# Fitting a minibinder to an HxlR family regulator

An isoleucine set among prolines in a loop marks the binding site on this target, a DNA-binding transcriptional regulator of the HxlR family. The binder is a helical miniprotein of 86 residues.

Target sequence: MTTPAKVLASRQQRRRKGNLYDPHCPSRVVLDHITSRWGSLVLLTLLDGTQRFSELVRGIGGVSEKMLAQSLKALEADGLVLRTVYPTIPPKVEYSLTSLGSEVAEHIKTLTNWVEDNVSEVMRHRTKHSSLETAPVPVSPSTSPMRR

Starting binder sequence: SRSRAERAREVIEETEERIRRELGEPEAELFAEMARLYRRAVDEGRLAAVFDGDFDERDLDAADDEDPFLAILREFMRELKRIAAA

Co-folded model of the target and the binder:
Amino acid sequence: MTTPAKVLASRQQRRRKGNLYDPHCPSRVVLDHITSRWGSLVLLTLLDGTQRFSELVRGIGGVSEKMLAQSLKALEADGLVLRTVYPTIPPKVEYSLTSLGSEVAEHIKTLTNWVEDNVSEVMRHRTKHSSLETAPVPVSPSTSPMRR
Amino acid sequence: SRSRAERAREVIEETEERIRRELGEPEAELFAEMARLYRRAVDEGRLAAVFDGDFDERDLDAADDEDPFLAILREFMRELKRIAAA
């Protein structure tokens, strides 16, 4: 069942900096931040330009101020988001992507584009799966009574 | 006793001193740039105009006070707004 491509892909992952299959790996922390519900949406939103906090709250939809602040803090600490304070009247605080943040946000965009392109097919499978789980199973009672 | 302008100037100076004491010189220098603009607005009788427009206090809100500079700025803006409304 394991093909050479799967073995090579696994080896290539271990040769990168970090090891995602080690639960103590720093790469897992970064992955968790960039793929979190709010972290991914922040990255996507900032790919289109600099935003104030209030603009992100309004634009993302469904995010609480607390959850947004937590996501921005994590992404800023990761060096993916830059917070800039401008000494103006009134003061202006803006969030933008760093170079590194723009790179990862493009990968997130590719992933979410795949989702948008395939969501109808995914939903069709989910509907079919729910129907199959409730449908009678056509098996003989005598074939394997201990199997469930 | 003290005029609105005098109270505002005191808040600006106290805020700069607090930032320097609690956070350090880089943050104090950043605030000092803003302080010059606020002092000019006070001197020109335009303090109330600072709060016109699309300013949203959430833009300074670090919900968990995780950025102490923004927390102090939020308190500063609230105090100036109170003075301007008096």
């Amino acid at each position: 069942m394991t093909t050479p491509a799967k073995v090579l892909a696994s080896r290539q992952q271990r040769r990168r900096k970090g090891n995602l299959y080690d639960p103590h790996c720093p790469s897992r922390v970064v992955l968790d931040h960039i793929t979190s519900r709010w972290g991914s949406l922040v990255l996507l939103t900032l790919l289109d330009g600099t935003q104030r906090f209030s603009e992100l709250v309004r634009g993302i939809g469904g995010v609480s101020e607390k959850m947004l602040a937590q996501s921005l803090k994590a992404l800023e600490a990761d060096g993916l988001v830059l917070r800039t304070v401008y000494p103006t009247i009134p003061p202006k605080v803006e969030y933008s992507l760093t170079s590194l943040g723009s790179e990862v946000a493009e990968h997130i965009k590719t992933l979410t584009n795949w989702v948008e392109d395939n969501v109808s097919e995914v939903m069709r499978h989910r509907t079919k799966h729910s129907s199959l789980e409730t449908a009678p199973v056509p098996v003989s009672p005598s074939t394997s009574p201990m199997r469930r | 006793s003290r005029s609105r302008a005098e109270r505002a100037r005191e808040v600006i100076e106290e805020t700069e001193e607090r930032i320097r004491r609690e956070l350090g010189e880089p943050e104090a220098e950043l605030f000092a740039e803003m302080a010059r603009l606020y002092r000019r607005a006070v001197d020109e009788g335009r303090l109330a105009a600072v709060f016109d427009g699309d300013f949203d206090e959430r833009d300074l809100d670090a919900a968990d006070d995780e950025d102490p500079f923004l927390a102090i700025l939020r308190e500063f803006m609230r105090e100036l707004k109170r003075i301007a409304a008096a």

All structures here, and every gain, loss or lack of change, are computed estimates rather than measurements. Each design mutates the incumbent, the best binder so far, and is compared with it.

## The binder's loop and second helix

What does A63K do in the binder's loop? Predicted binding is unchanged, and the starting design remains the incumbent. Alanine only grazes target A69, whereas the longer lysine rests against it, but that closer contact apparently adds little.

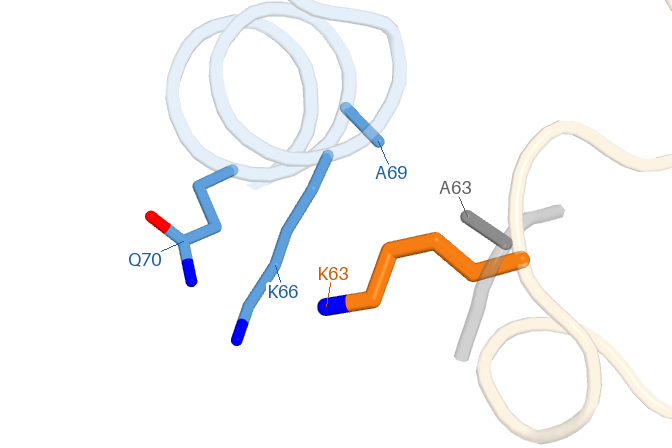
A63K near target K66, A69 and Q70, with the old side chain gray, the new one orange and target residues blue. The close-ups each come from a single predicted structure, whose polar contacts are dashed; some don't hold up in repeat predictions, and the text doesn't count them.

How does Y38F, in helix 2, fare? The predicted effect is strongly positive, and this design becomes the incumbent. Both rings pack against target I89, and binder V50 now also meets target P90. Removing the hydroxyl plausibly suits a nonpolar surface where a polar group would lack a partner.

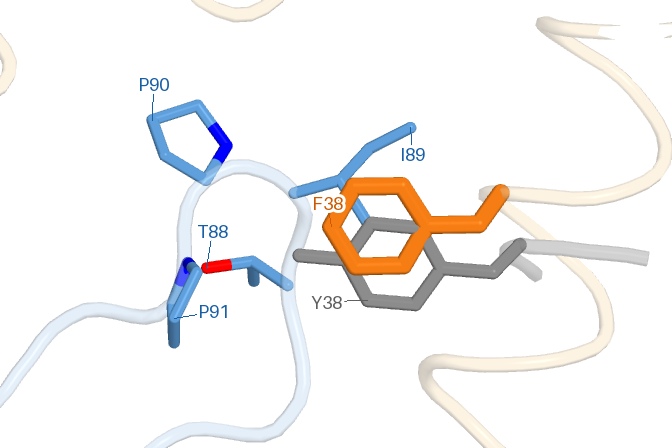
Y38F beside target T88, I89, P90 and P91.

Does M34I, a turn earlier, make a difference? Predicted affinity stays about level, so the incumbent stands. Branched isoleucine contacts target P87 and P91 just as flexible methionine does, suggesting that either hydrophobic shape fits.

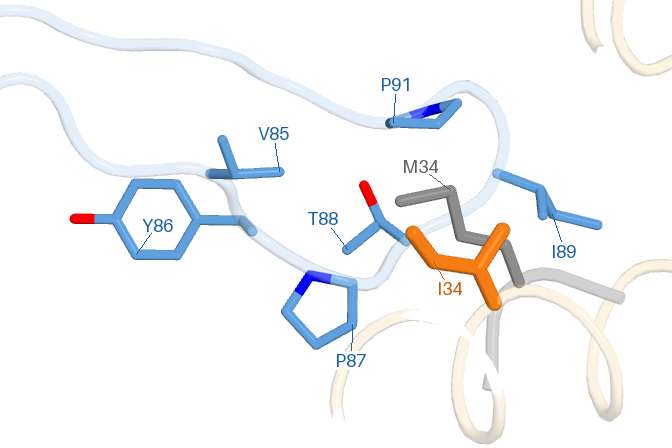
M34I with the target stretch from V85 to I89, and P91.

What follows from L30N, further back along the helix? The design is predicted to bind worse and is set aside. Leucine covers target V85 and P87, while asparagine only brushes P87. A polar amide is probably a poor partner for these hydrocarbon side chains.

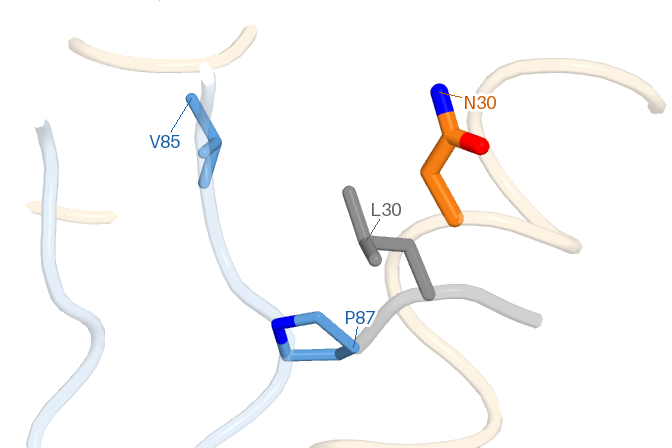
L30N opposite target V85 and P87.

## The loop facing target P91 and V93

What happens with L60G in the binder's loop? Predicted binding is sharply reduced, and leucine stays. It lies against target P91, but the glycine variant cannot be placed reliably, so its contacts are unknown. Losing the side chain and loosening the backbone could both contribute.

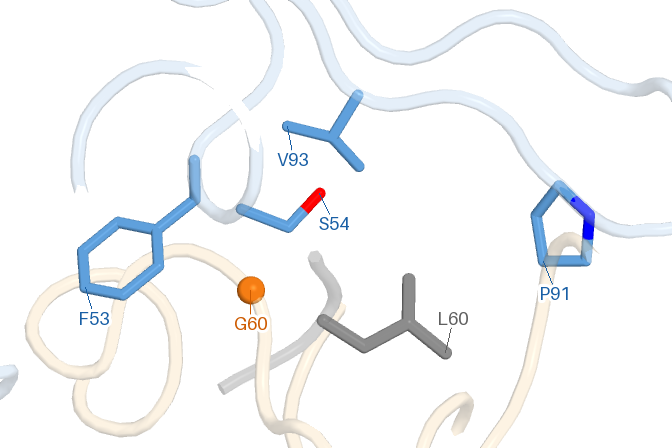
L60G overlaid on the earlier design's pose, with target F53, S54, P91 and V93.

And L60F at the same position? The predicted effect is neutral, leaving the incumbent in place. Phenylalanine keeps the contact with target P91 and extends to V93, yet the wider coverage brings no evident benefit.

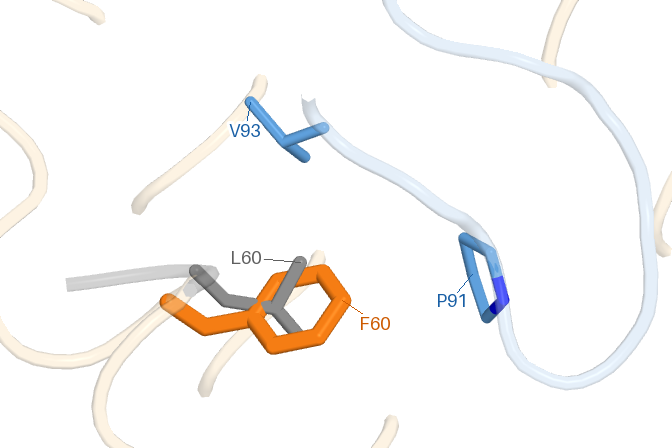
L60F next to target P91 and V93.

How does L60I compare? It is predicted to bind about as well as the incumbent and is not adopted. Isoleucine makes only glancing contact with target P91, so the glycine result probably reflects more than the loss of that one contact.

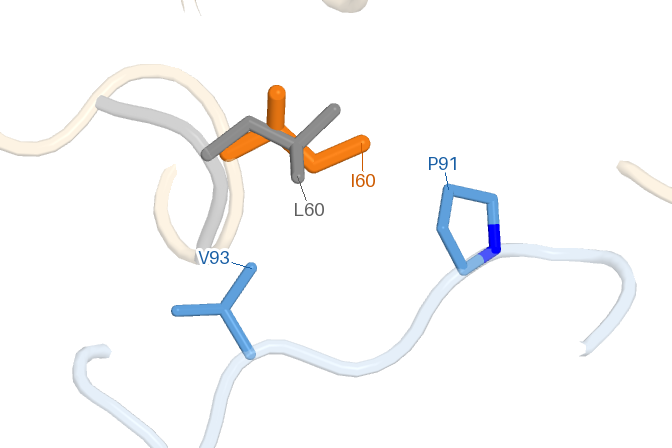
L60I alongside target P91 and V93.

## The helices around the target's proline-rich loop

What comes of F38Y/R40E, both in helix 2? Predicted affinity is lower, and the pair is dropped. Tyrosine retains the contact with target I89, binder L70 gains one with target V93, and neither residue at position 40 engages the target consistently. The earlier Y38F design points to the restored hydroxyl as the likely cost, though R40E is never tested alone.

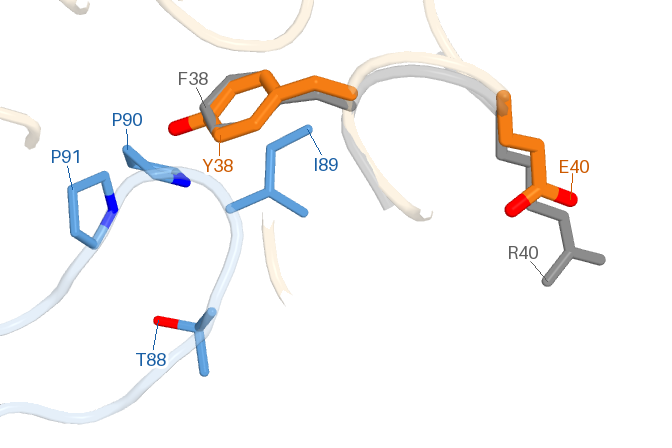
F38Y/R40E, with target T88, I89, P90 and P91.

How does the binder respond to L37P within helix 2? Predicted binding is essentially unchanged, and the incumbent holds. Leucine's contacts with target T88 and I89 disappear, and the pose shifts. Binder F31 now reaches I89, and binder M34 gains T88 and I89 while losing P91. Binder L30 and E33 leave target P87. The new contacts may offset the losses, although proline usually strains a helix.

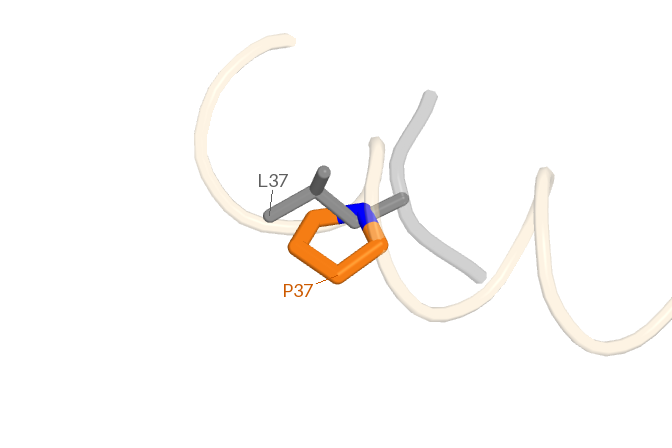
L37P with the old binder overlaid on the new pose and no target residue near enough to draw.

What about M77F in helix 4? The predicted effect is strongly negative, so methionine remains. Both side chains meet target P90 and P91, but binder L73 loses its contact with P91. The rigid ring may disturb neighbouring packing, though the contacts alone hardly explain so large a drop.

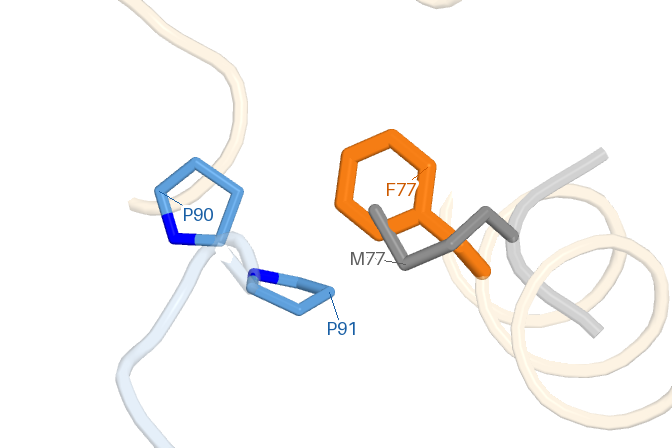
M77F against target P90 and P91.

## Helix 2 and the acidic loop

What results from M34I/D61Q, spanning helix 2 and the loop? Predicted binding is improved, and both mutations enter the incumbent. Position 34 still touches target P87 and P91. Glutamine settles against target F53, where aspartate had no lasting contact, while binder D54 loses a backbone hydrogen bond to target R52. Since M34I alone is neutral, D61Q probably supplies the gain, at least alongside I34. An uncharged, longer side chain may sit more easily by an aromatic ring.

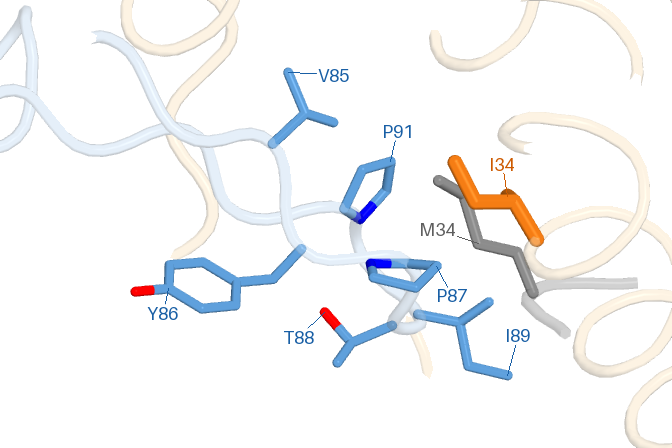
The M34I mutation of this pair, among target V85, Y86, P87, T88, I89 and P91.

Does E33M/D54A, removing acids from helix 2 and the loop, alter the picture? Predicted affinity is about the same, and neither is kept. Methionine takes over glutamate's contact with target P87, while alanine gives up aspartate's marginal contact with target R52. Neither charge seems essential, unless opposing effects cancel.

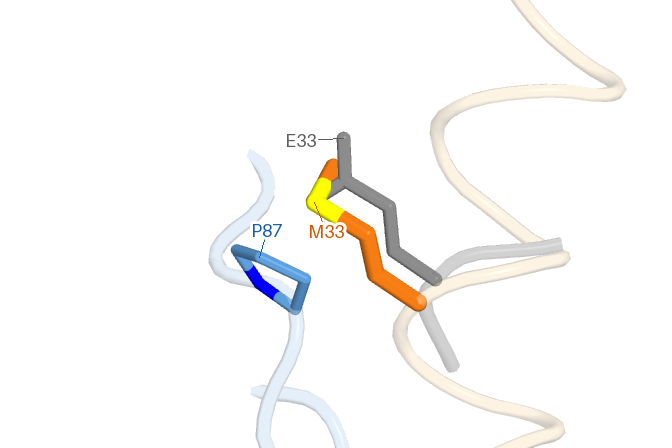
The E33M mutation of this pair, beside target P87.

How does L30N behave in the current incumbent? Its predicted effect is again negative, and leucine is retained. Asparagine now holds no stable contact, reinforcing the inference that target V85 and P87 favor a nonpolar partner.

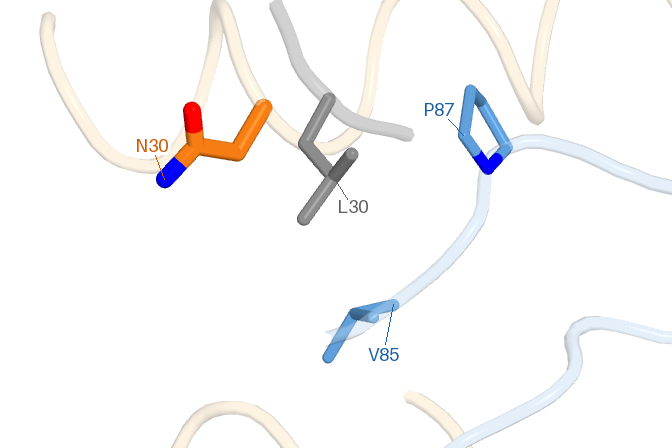
L30N near target V85 and P87.

What does I34Y do in helix 2? This design is predicted to bind worse, so isoleucine stays. Tyrosine keeps target P87 and P91, adds T88 and hydrogen-bonds to the backbone of Y86, while binder L60 gains contact with P91. However, binder L30 comes away from target V85 and P87, and binder A63 from target A69. Accommodating the large ring seems to cost more elsewhere than it earns locally.

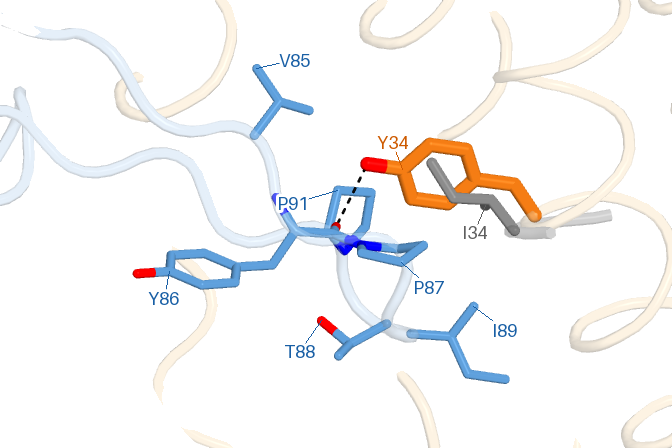
I34Y with target V85, Y86, P87, T88, I89 and P91.

Where does E33V, one position earlier, lead? Predicted binding is unchanged, as is the incumbent. Valine leans on target P87 as glutamate does, suggesting that this contact accepts quite different side chains.

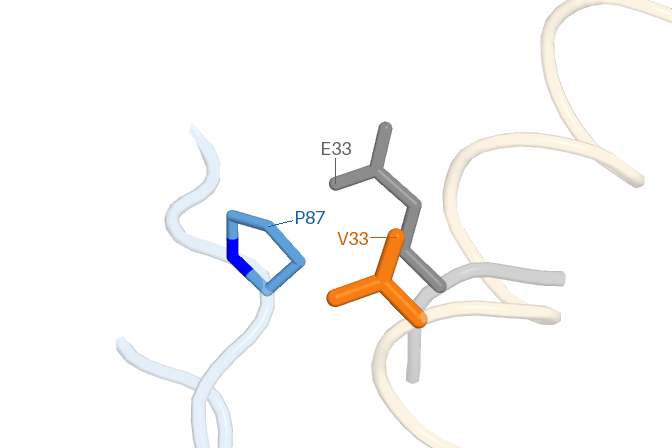
E33V next to target P87.

What is the effect of L60Y in the loop? Predicted affinity is higher, and the design becomes the incumbent. In the preceding incumbent, leucine only skims target V93. Tyrosine packs against both P91 and V93 and hydrogen-bonds to the P91 backbone. Binder F38 also reaches P91, and binder D54 regains its backbone bond to target R52, while binder D59 loses one to the backbone of target F53. Phenylalanine's neutral result suggests that the hydroxyl matters, although that design preceded M34I/D61Q.

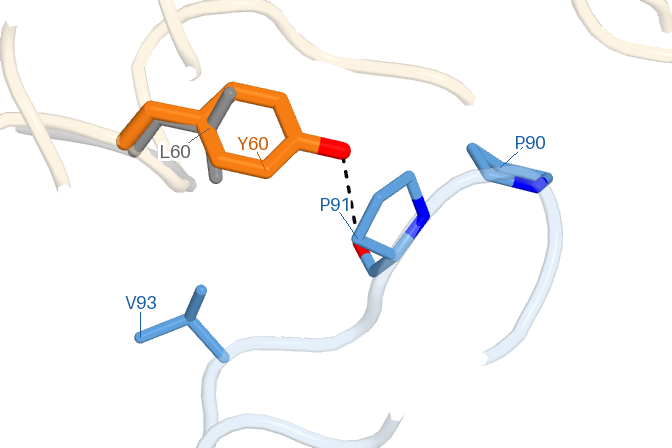
L60Y beside target P90, P91 and V93.

## The whole interface

The best design overall carries M34I/Y38F/L60Y/D61Q. It is predicted to bind far better than the start, with a confidently modelled interface.

Final binder sequence: SRSRAERAREVIEETEERIRRELGEPEAELFAEIARLFRRAVDEGRLAAVFDGDFDERDYQAADDEDPFLAILREFMRELKRIAAA

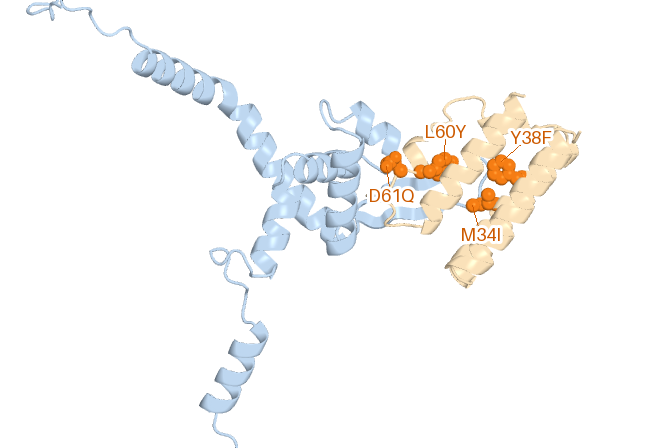
The final complex, with the target pale blue, the binder pale orange and side chains that differ from the start as orange spheres.

The predictions favor a nonpolar cradle around the target's V85 to P91 stretch: leucine at binder position 30, isoleucine or methionine at 34, phenylalanine at 38 and methionine at 77. In the binder's loop, they favor tyrosine at 60, where it finds a backbone partner, and glutamine at 61 against target F53. Binder D56, D59, E66 and D67 form modelled salt bridges with target R58, R52, K73 and R83, respectively, though no design tests their importance. Binder positions 33 and 63 appear tolerant.

The predictions argue against asparagine at 30, tyrosine at 34 or 38, glycine at 60 and phenylalanine at 77. An added contact appears worthwhile only when the surrounding packing survives it.